The target is a DUF2087 domain-containing protein from Alphaproteobacteria.

Target sequence: MREKLKQWVLQAVDHRGGKASIVDVARHIWAEHEAELKSAGDLFYTWQYDMRWAAQKLRDDGILAIDRNRHWVRAR

Starting binder: MTDEELTATMSRGLELADDHDHGEPVDEDEVSETIDQVIRAMSEFPEWKDFLVNLLIQLERLREAVRAQ

Folding the sequences together gives this model.
């Protein structure tokens, strides 16, 4: 599931042209995947936290960065 | 409440939670104010209620953590 959230975060950032705020990403994931999140048991309660952890893993790997306005930005 | 105010409320809640996750100081009064705004938003935007209840739970846990410091 956390690999799926990494993919969803990247899709959301790419949808917005390579830079997106945390709220933009969260709203995009909800809009695209609401039904899956609602049916996922514990993930329904944790997905917003797990989204931020997925973004942190992408930052650790150099795939995302965070800018001075708290936006996640494609680094590669 | 407008759509812009809803987005700002969601943004503030997620940012406060993210600040805490990264060990940044978080102001209890700001958390409490955001909780009140999220509760209002749940009433006014029922299509976002399931998203907002998840955010509310996070903010309530955050407020307890901040109070314990």
């Amino acid at each position: 599931m956390r690999e799926k959230l990494k993919q969803w975060v990247l899709q959301a950032v790419d949808h917005r042209g390579g830079k997106a705020s945390i709220v933009d990403v969260a709203r995009h994931i909800w809009a695209e995947h609401e039904a899956e999140l609602k049916s996922a048991g514990d993930l329904f309660y944790t997905w917003q936290y797990d989204m931020r952890w997925a973004a942190q893993k992408l930052r650790d790997d150099g795939i995302l960065a965070i800018d001075r306005n708290r936006h996640w930005v494609r680094a590669r | 409440m407008t759509d812009e105010e809803l987005t700002a409320t969601m943004s503030r809640g997620l940012e406060l939670a993210d600040d805490h996750d990264h060990g940044e100081p978080v102001d209890e009064d700001e958390v409490s104010e955001t909780i009140d705004q999220v509760i209002r938003a749940m009433s006014e935007f029922p299509e976002w209620k399931d998203f907002l209840v998840n955010l509310l739970i996070q903010l309530e846990r955050l407020r307890e953590a901040v109070r314990a410091q």

All structures and outcomes here come from computation, and no affinity was measured.

## L14D

In the binder's first helix, L14D replaced a leucine that rested against the target's Ile22, Val23 and Gln48. The variant was predicted to diminish binding. No reliable complex emerged, probably because a charged carboxylate suits this largely hydrophobic patch poorly.

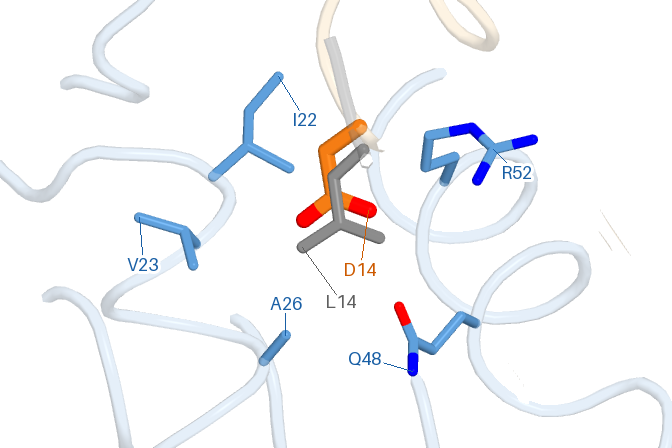
L14D near the target's Ile22, Val23 and Gln48, with the old side chain gray, the new one orange and target residues blue. These views use one predicted model apiece and draw its polar contacts as dashes; a bond that most other predictions lack is treated as absent in the text.

## R12L

R12L removed a first-helix arginine lying near the like-charged Arg70 of the target. Predicted binding was essentially unchanged. Leucine made no lasting target contact, and the charge repulsion had apparently cost little.

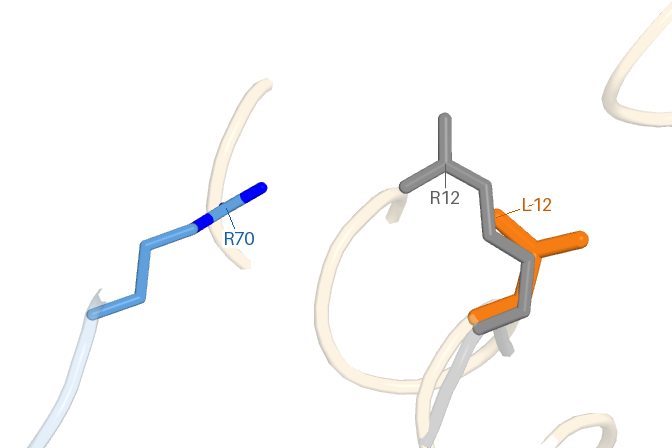
R12L beside the target's Arg70.

## L14M

L14M put methionine in place of the leucine touching the target's Ile22, Val23 and Gln48. This was predicted to leave binding about the same. Methionine kept the first two contacts and reached target Ala26 instead of Gln48, suggesting that either hydrophobic side chain could serve. The starting design remained the template, the best design so far.

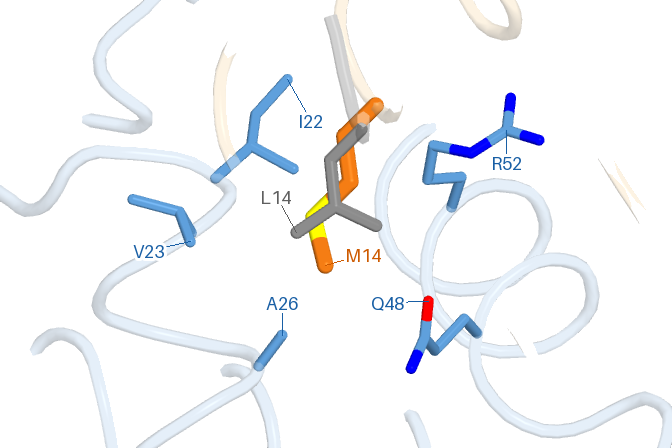
L14M with the target's Ile22, Val23, Ala26 and Gln48.

## R12K and F51V

R12K altered the arginine near target Arg70, while F51V shrank a third-helix phenylalanine nestled against target Ala26, Trp30 and Trp47, its backbone hydrogen-bonded to Gln48. Together they were predicted to diminish binding. The complex could not be modelled with confidence. Loss of the aromatic ring was the likelier cause, though neither replacement was tested alone.

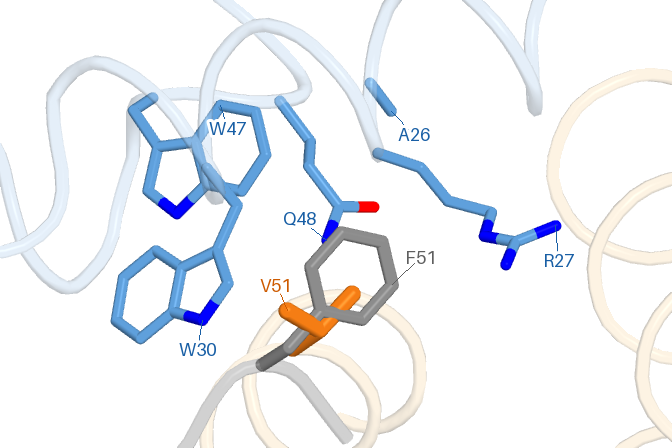
F51V among the target's Ala26, Trp30, Trp47 and Gln48.

## D19Q

D19Q neutralized a first-helix aspartate that formed a salt bridge with target Arg70. Little change in binding was predicted, and the template stayed. Glutamine only grazed Arg70, but the binder's Glu24 took up a salt bridge with it, which may have compensated.

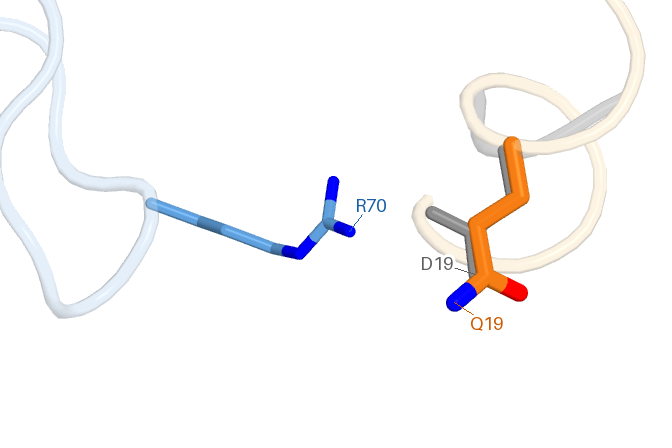
D19Q next to the target's Arg70.

## T7I and A17L

Both replacements lay in the first helix. Thr7 had touched target Val23 and hydrogen-bonded to Arg27, while Ala17 had only brushed target Arg52. The pair was predicted to boost binding and became the template. Ile7 lay against Arg27 and Leu17 against Arg52. Arginine has a hydrocarbon stem beneath its charged tip, and covering these stems may have supplied the gain, although each replacement's share was unknown.

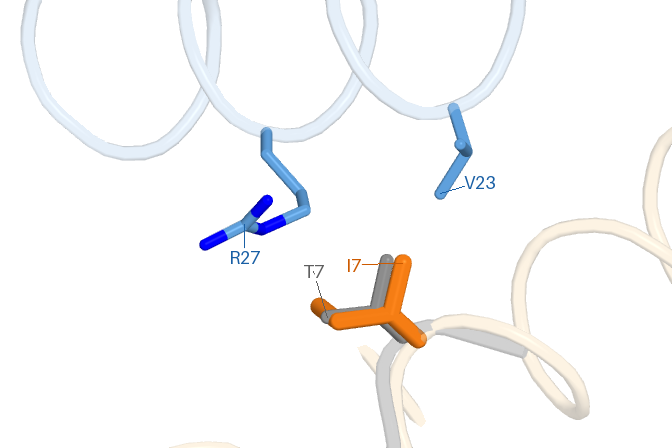
T7I with the target's Val23 and Arg27.

## F51Y

F51Y added a hydroxyl to the binder ring seated against target Ala26, Trp30 and Trp47. It was predicted to diminish binding sharply. No dependable binding geometry was found, suggesting that the pocket lacked room or a hydrogen-bond partner for the hydroxyl.

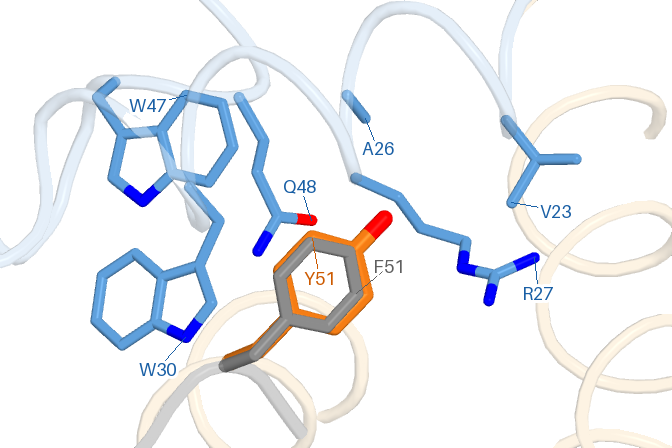
F51Y amid the target's Ala26, Trp30 and Trp47.

## F51Q

F51Q exchanged the same phenylalanine, with its contacts to both target tryptophans, for glutamine. The replacement was expected to diminish binding greatly. The binder's placement was again uncertain. A flexible, polar amide probably could not stand in for a flat, nonpolar ring.

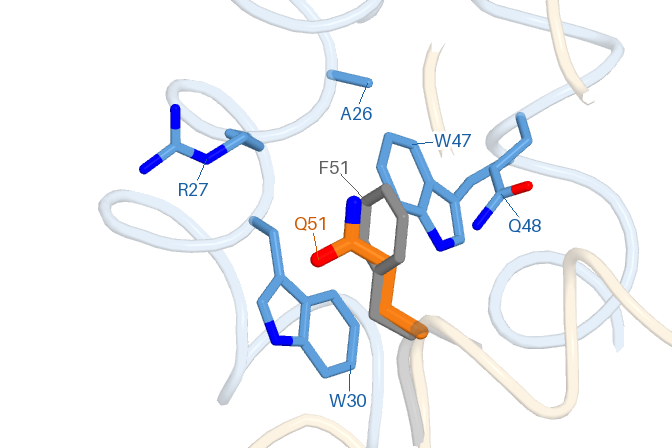
F51Q laid onto the template's pose, with the target's Ala26, Trp30 and Trp47.

## R12K and L55K

Lysines replaced the binder's Arg12, near target Arg70, and its third-helix Leu55, which only skimmed target Gln48. The variant was predicted to diminish binding severely. It gave no trustworthy complex, and so little original contact did not explain the loss. Leu55 may have supported the binder's own fold, but its effect was not isolated.

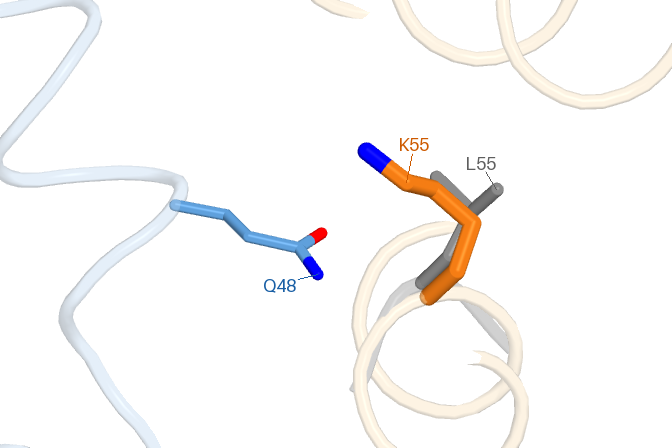
L55K laid onto the template's pose, near the target's Gln48.

## Q58F

Gln58, in the binder's third helix, hydrogen-bonded to target Gln48 and Arg52 before Q58F replaced it. This variant was predicted to diminish binding substantially. The ring met target Thr46 and Tyr49 instead, and the binder's Leu17 lost contact with Arg52. The new packing apparently could not repay the lost polar bonds.

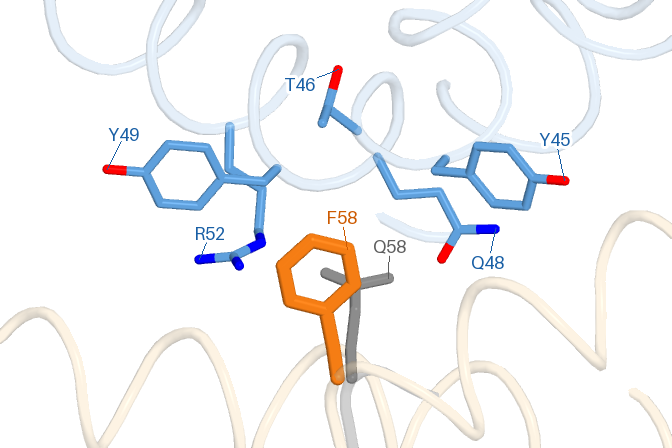
Q58F with the target's Thr46, Gln48, Tyr49 and Arg52.

## L17V and H22N

L17V shortened the leucine lying against target Arg52, and H22N replaced a first-helix histidine hydrogen-bonded to target Gln56. The combination was predicted to diminish binding. Valine scarcely reached Arg52, and asparagine found no stable partner. The binder's Asp18 also switched its salt bridge from target Arg70 to Arg52. Either shortened side chain could have been responsible.

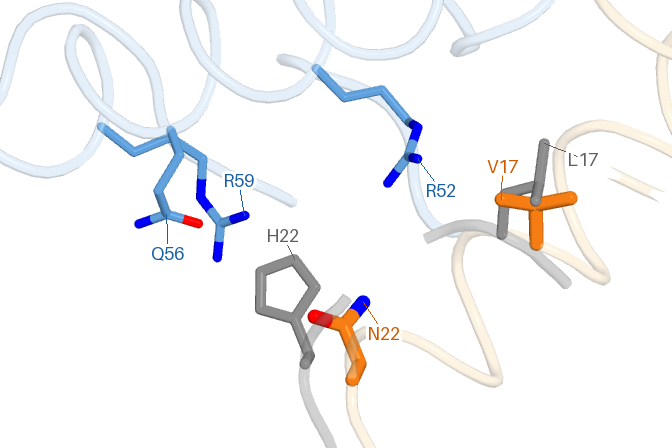
H22N and L17V near the target's Arg52 and Gln56.

## Q58K

Q58K put lysine where the binder's glutamine had bonded to target Gln48 and Arg52. It was predicted to diminish binding markedly. No credible complex resulted, plausibly because lysine cannot accept hydrogen bonds and would be repelled by Arg52.

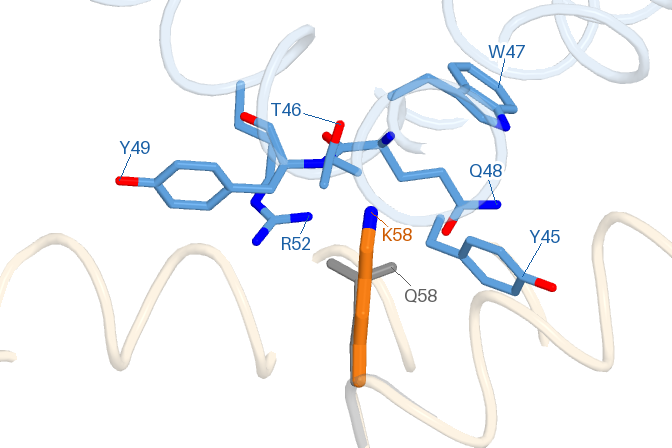
Q58K laid onto the template's pose, with the target's Gln48, Tyr49 and Arg52.

## I7E and L17V

These replacements changed the binder's Ile7 and Leu17, which rested on target Arg27 and Arg52, respectively. The two were predicted to diminish binding heavily. Glu7 formed a salt bridge with Arg27 but also sat near the target's negatively charged Asp24, and Val17 again hardly reached Arg52. Repulsion and lost hydrophobic cover may together have outweighed the new bridge.

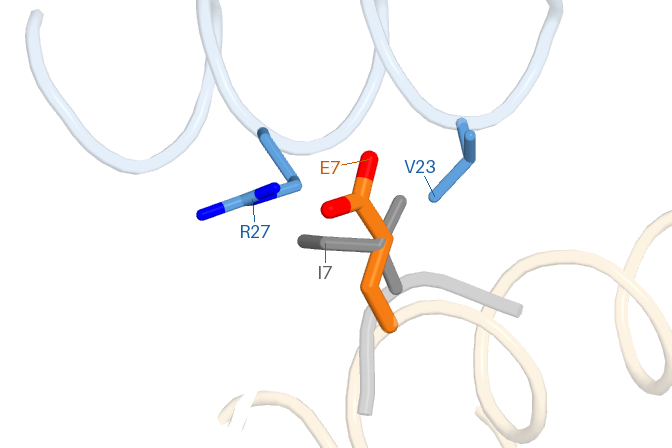
I7E beside the target's Val23 and Arg27.

## Q58Y

Q58Y substituted tyrosine for the binder glutamine linking target Gln48 and Arg52. The variant was predicted to diminish binding by a wide margin. Tyrosine contacted target Tyr45 and Gln48 and hydrogen-bonded to the Tyr45 backbone, but neither it nor the binder's Leu17 engaged Arg52. As with phenylalanine, giving up that arginine seemed costly.

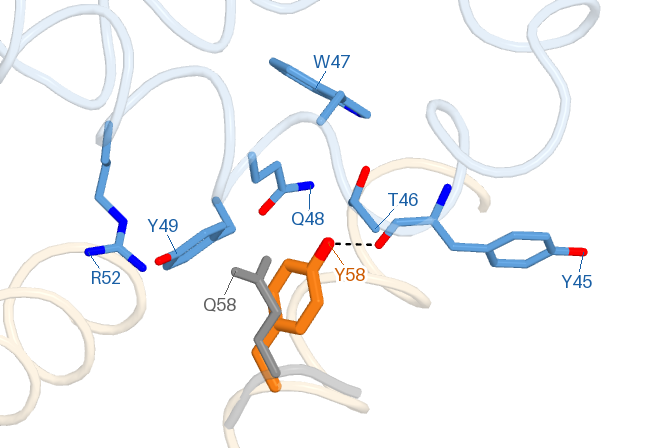
Q58Y with the target's Tyr45, Gln48 and Arg52.

## Q58E

Q58E turned the amide bonded to target Gln48 and Arg52 into a carboxylate. It was predicted to boost binding, and the variant became the template. Glutamate formed a salt bridge with Arg52. Keeping glutamine's reach while adding a complementary charge probably outweighed losing the bond to Gln48.

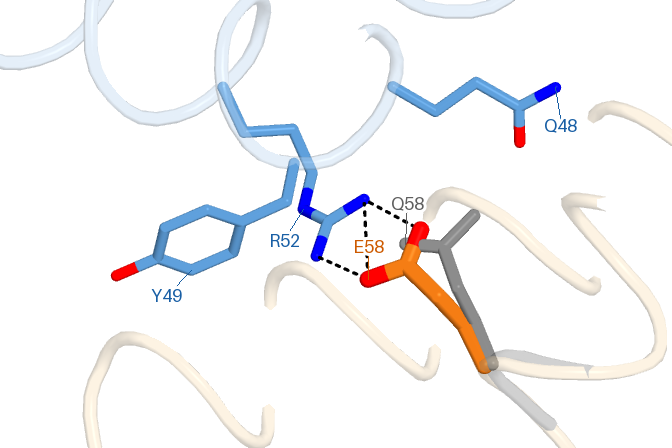
Q58E facing the target's Gln48 and Arg52.

## E58R

E58R reversed the charge of the binder's salt bridge partner for target Arg52. The reversal was predicted to diminish binding drastically. The model settled on no convincing arrangement, consistent with repulsion between the two arginines and with the lysine result.

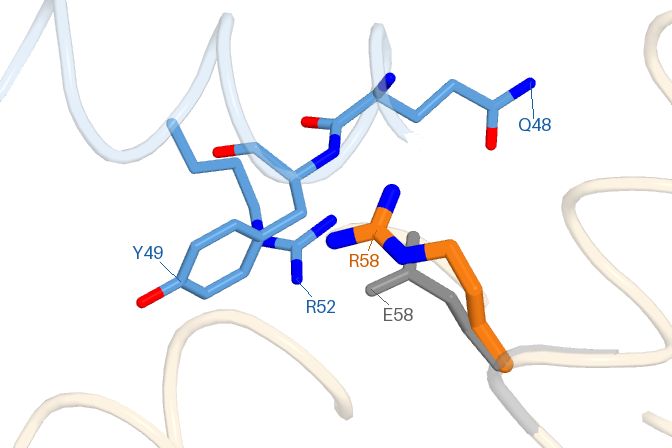
E58R laid onto the template's pose, near the target's Gln48 and Arg52.

## N54P

N54P placed proline in the binder's third helix, where asparagine had hydrogen-bonded to the backbone of target Phe44. This replacement was predicted to boost binding greatly and was carried forward. Proline sat against target Phe44 and Tyr45, and the binder's Ile57 also came to touch Tyr45. Although proline often disrupts helices, its nonpolar ring stacks well on aromatic side chains, which likely helped here.

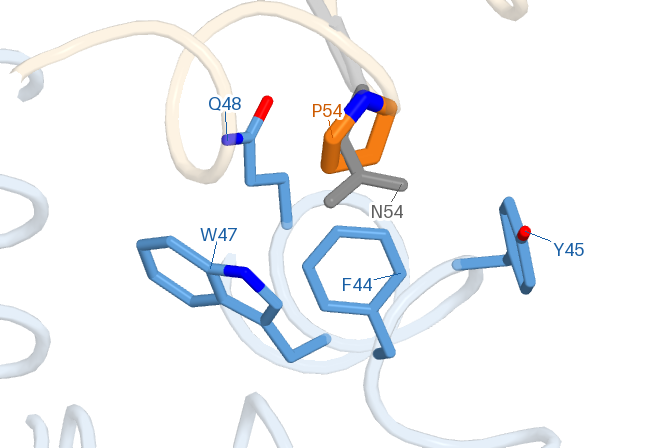
N54P with the target's Phe44 and Tyr45.

## The resulting design

The best design combined T7I, A17L, Q58E and N54P. Its interface was modelled confidently, and it was predicted to bind far better than the starting binder.

Final binder: MTDEELIATMSRGLELLDDHDHGEPVDEDEVSETIDQVIRAMSEFPEWKDFLVPLLIELERLREAVRAQ

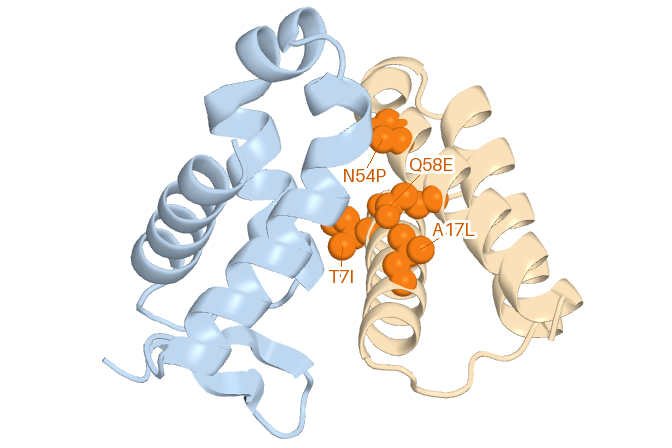
The whole final complex, with the target pale blue, the binder pale orange and side chains that differ from the start as orange spheres.

## What the target wants

In the binder's third helix, the predictions favored phenylalanine at position 51 against target Ala26, Trp30 and Trp47, proline at 54 against Phe44 and Tyr45, and glutamate at 58 opposite Arg52. In the first helix, they favored leucine or methionine at 14 over target Ile22 and Val23, and, as a pair, isoleucine at 7 and leucine at 17 along Arg27 and Arg52. Positions 12 and 19, near target Arg70, each tolerated a neutral replacement.

The predictions argued against aspartate at binder position 14, polar groups at 51, even one hydroxyl, and aromatic or positive side chains at 58. Valine at 17 or 51, glutamate at 7, asparagine at 22 and lysine at 12 or 55 also warrant caution, though each was tested only alongside another replacement.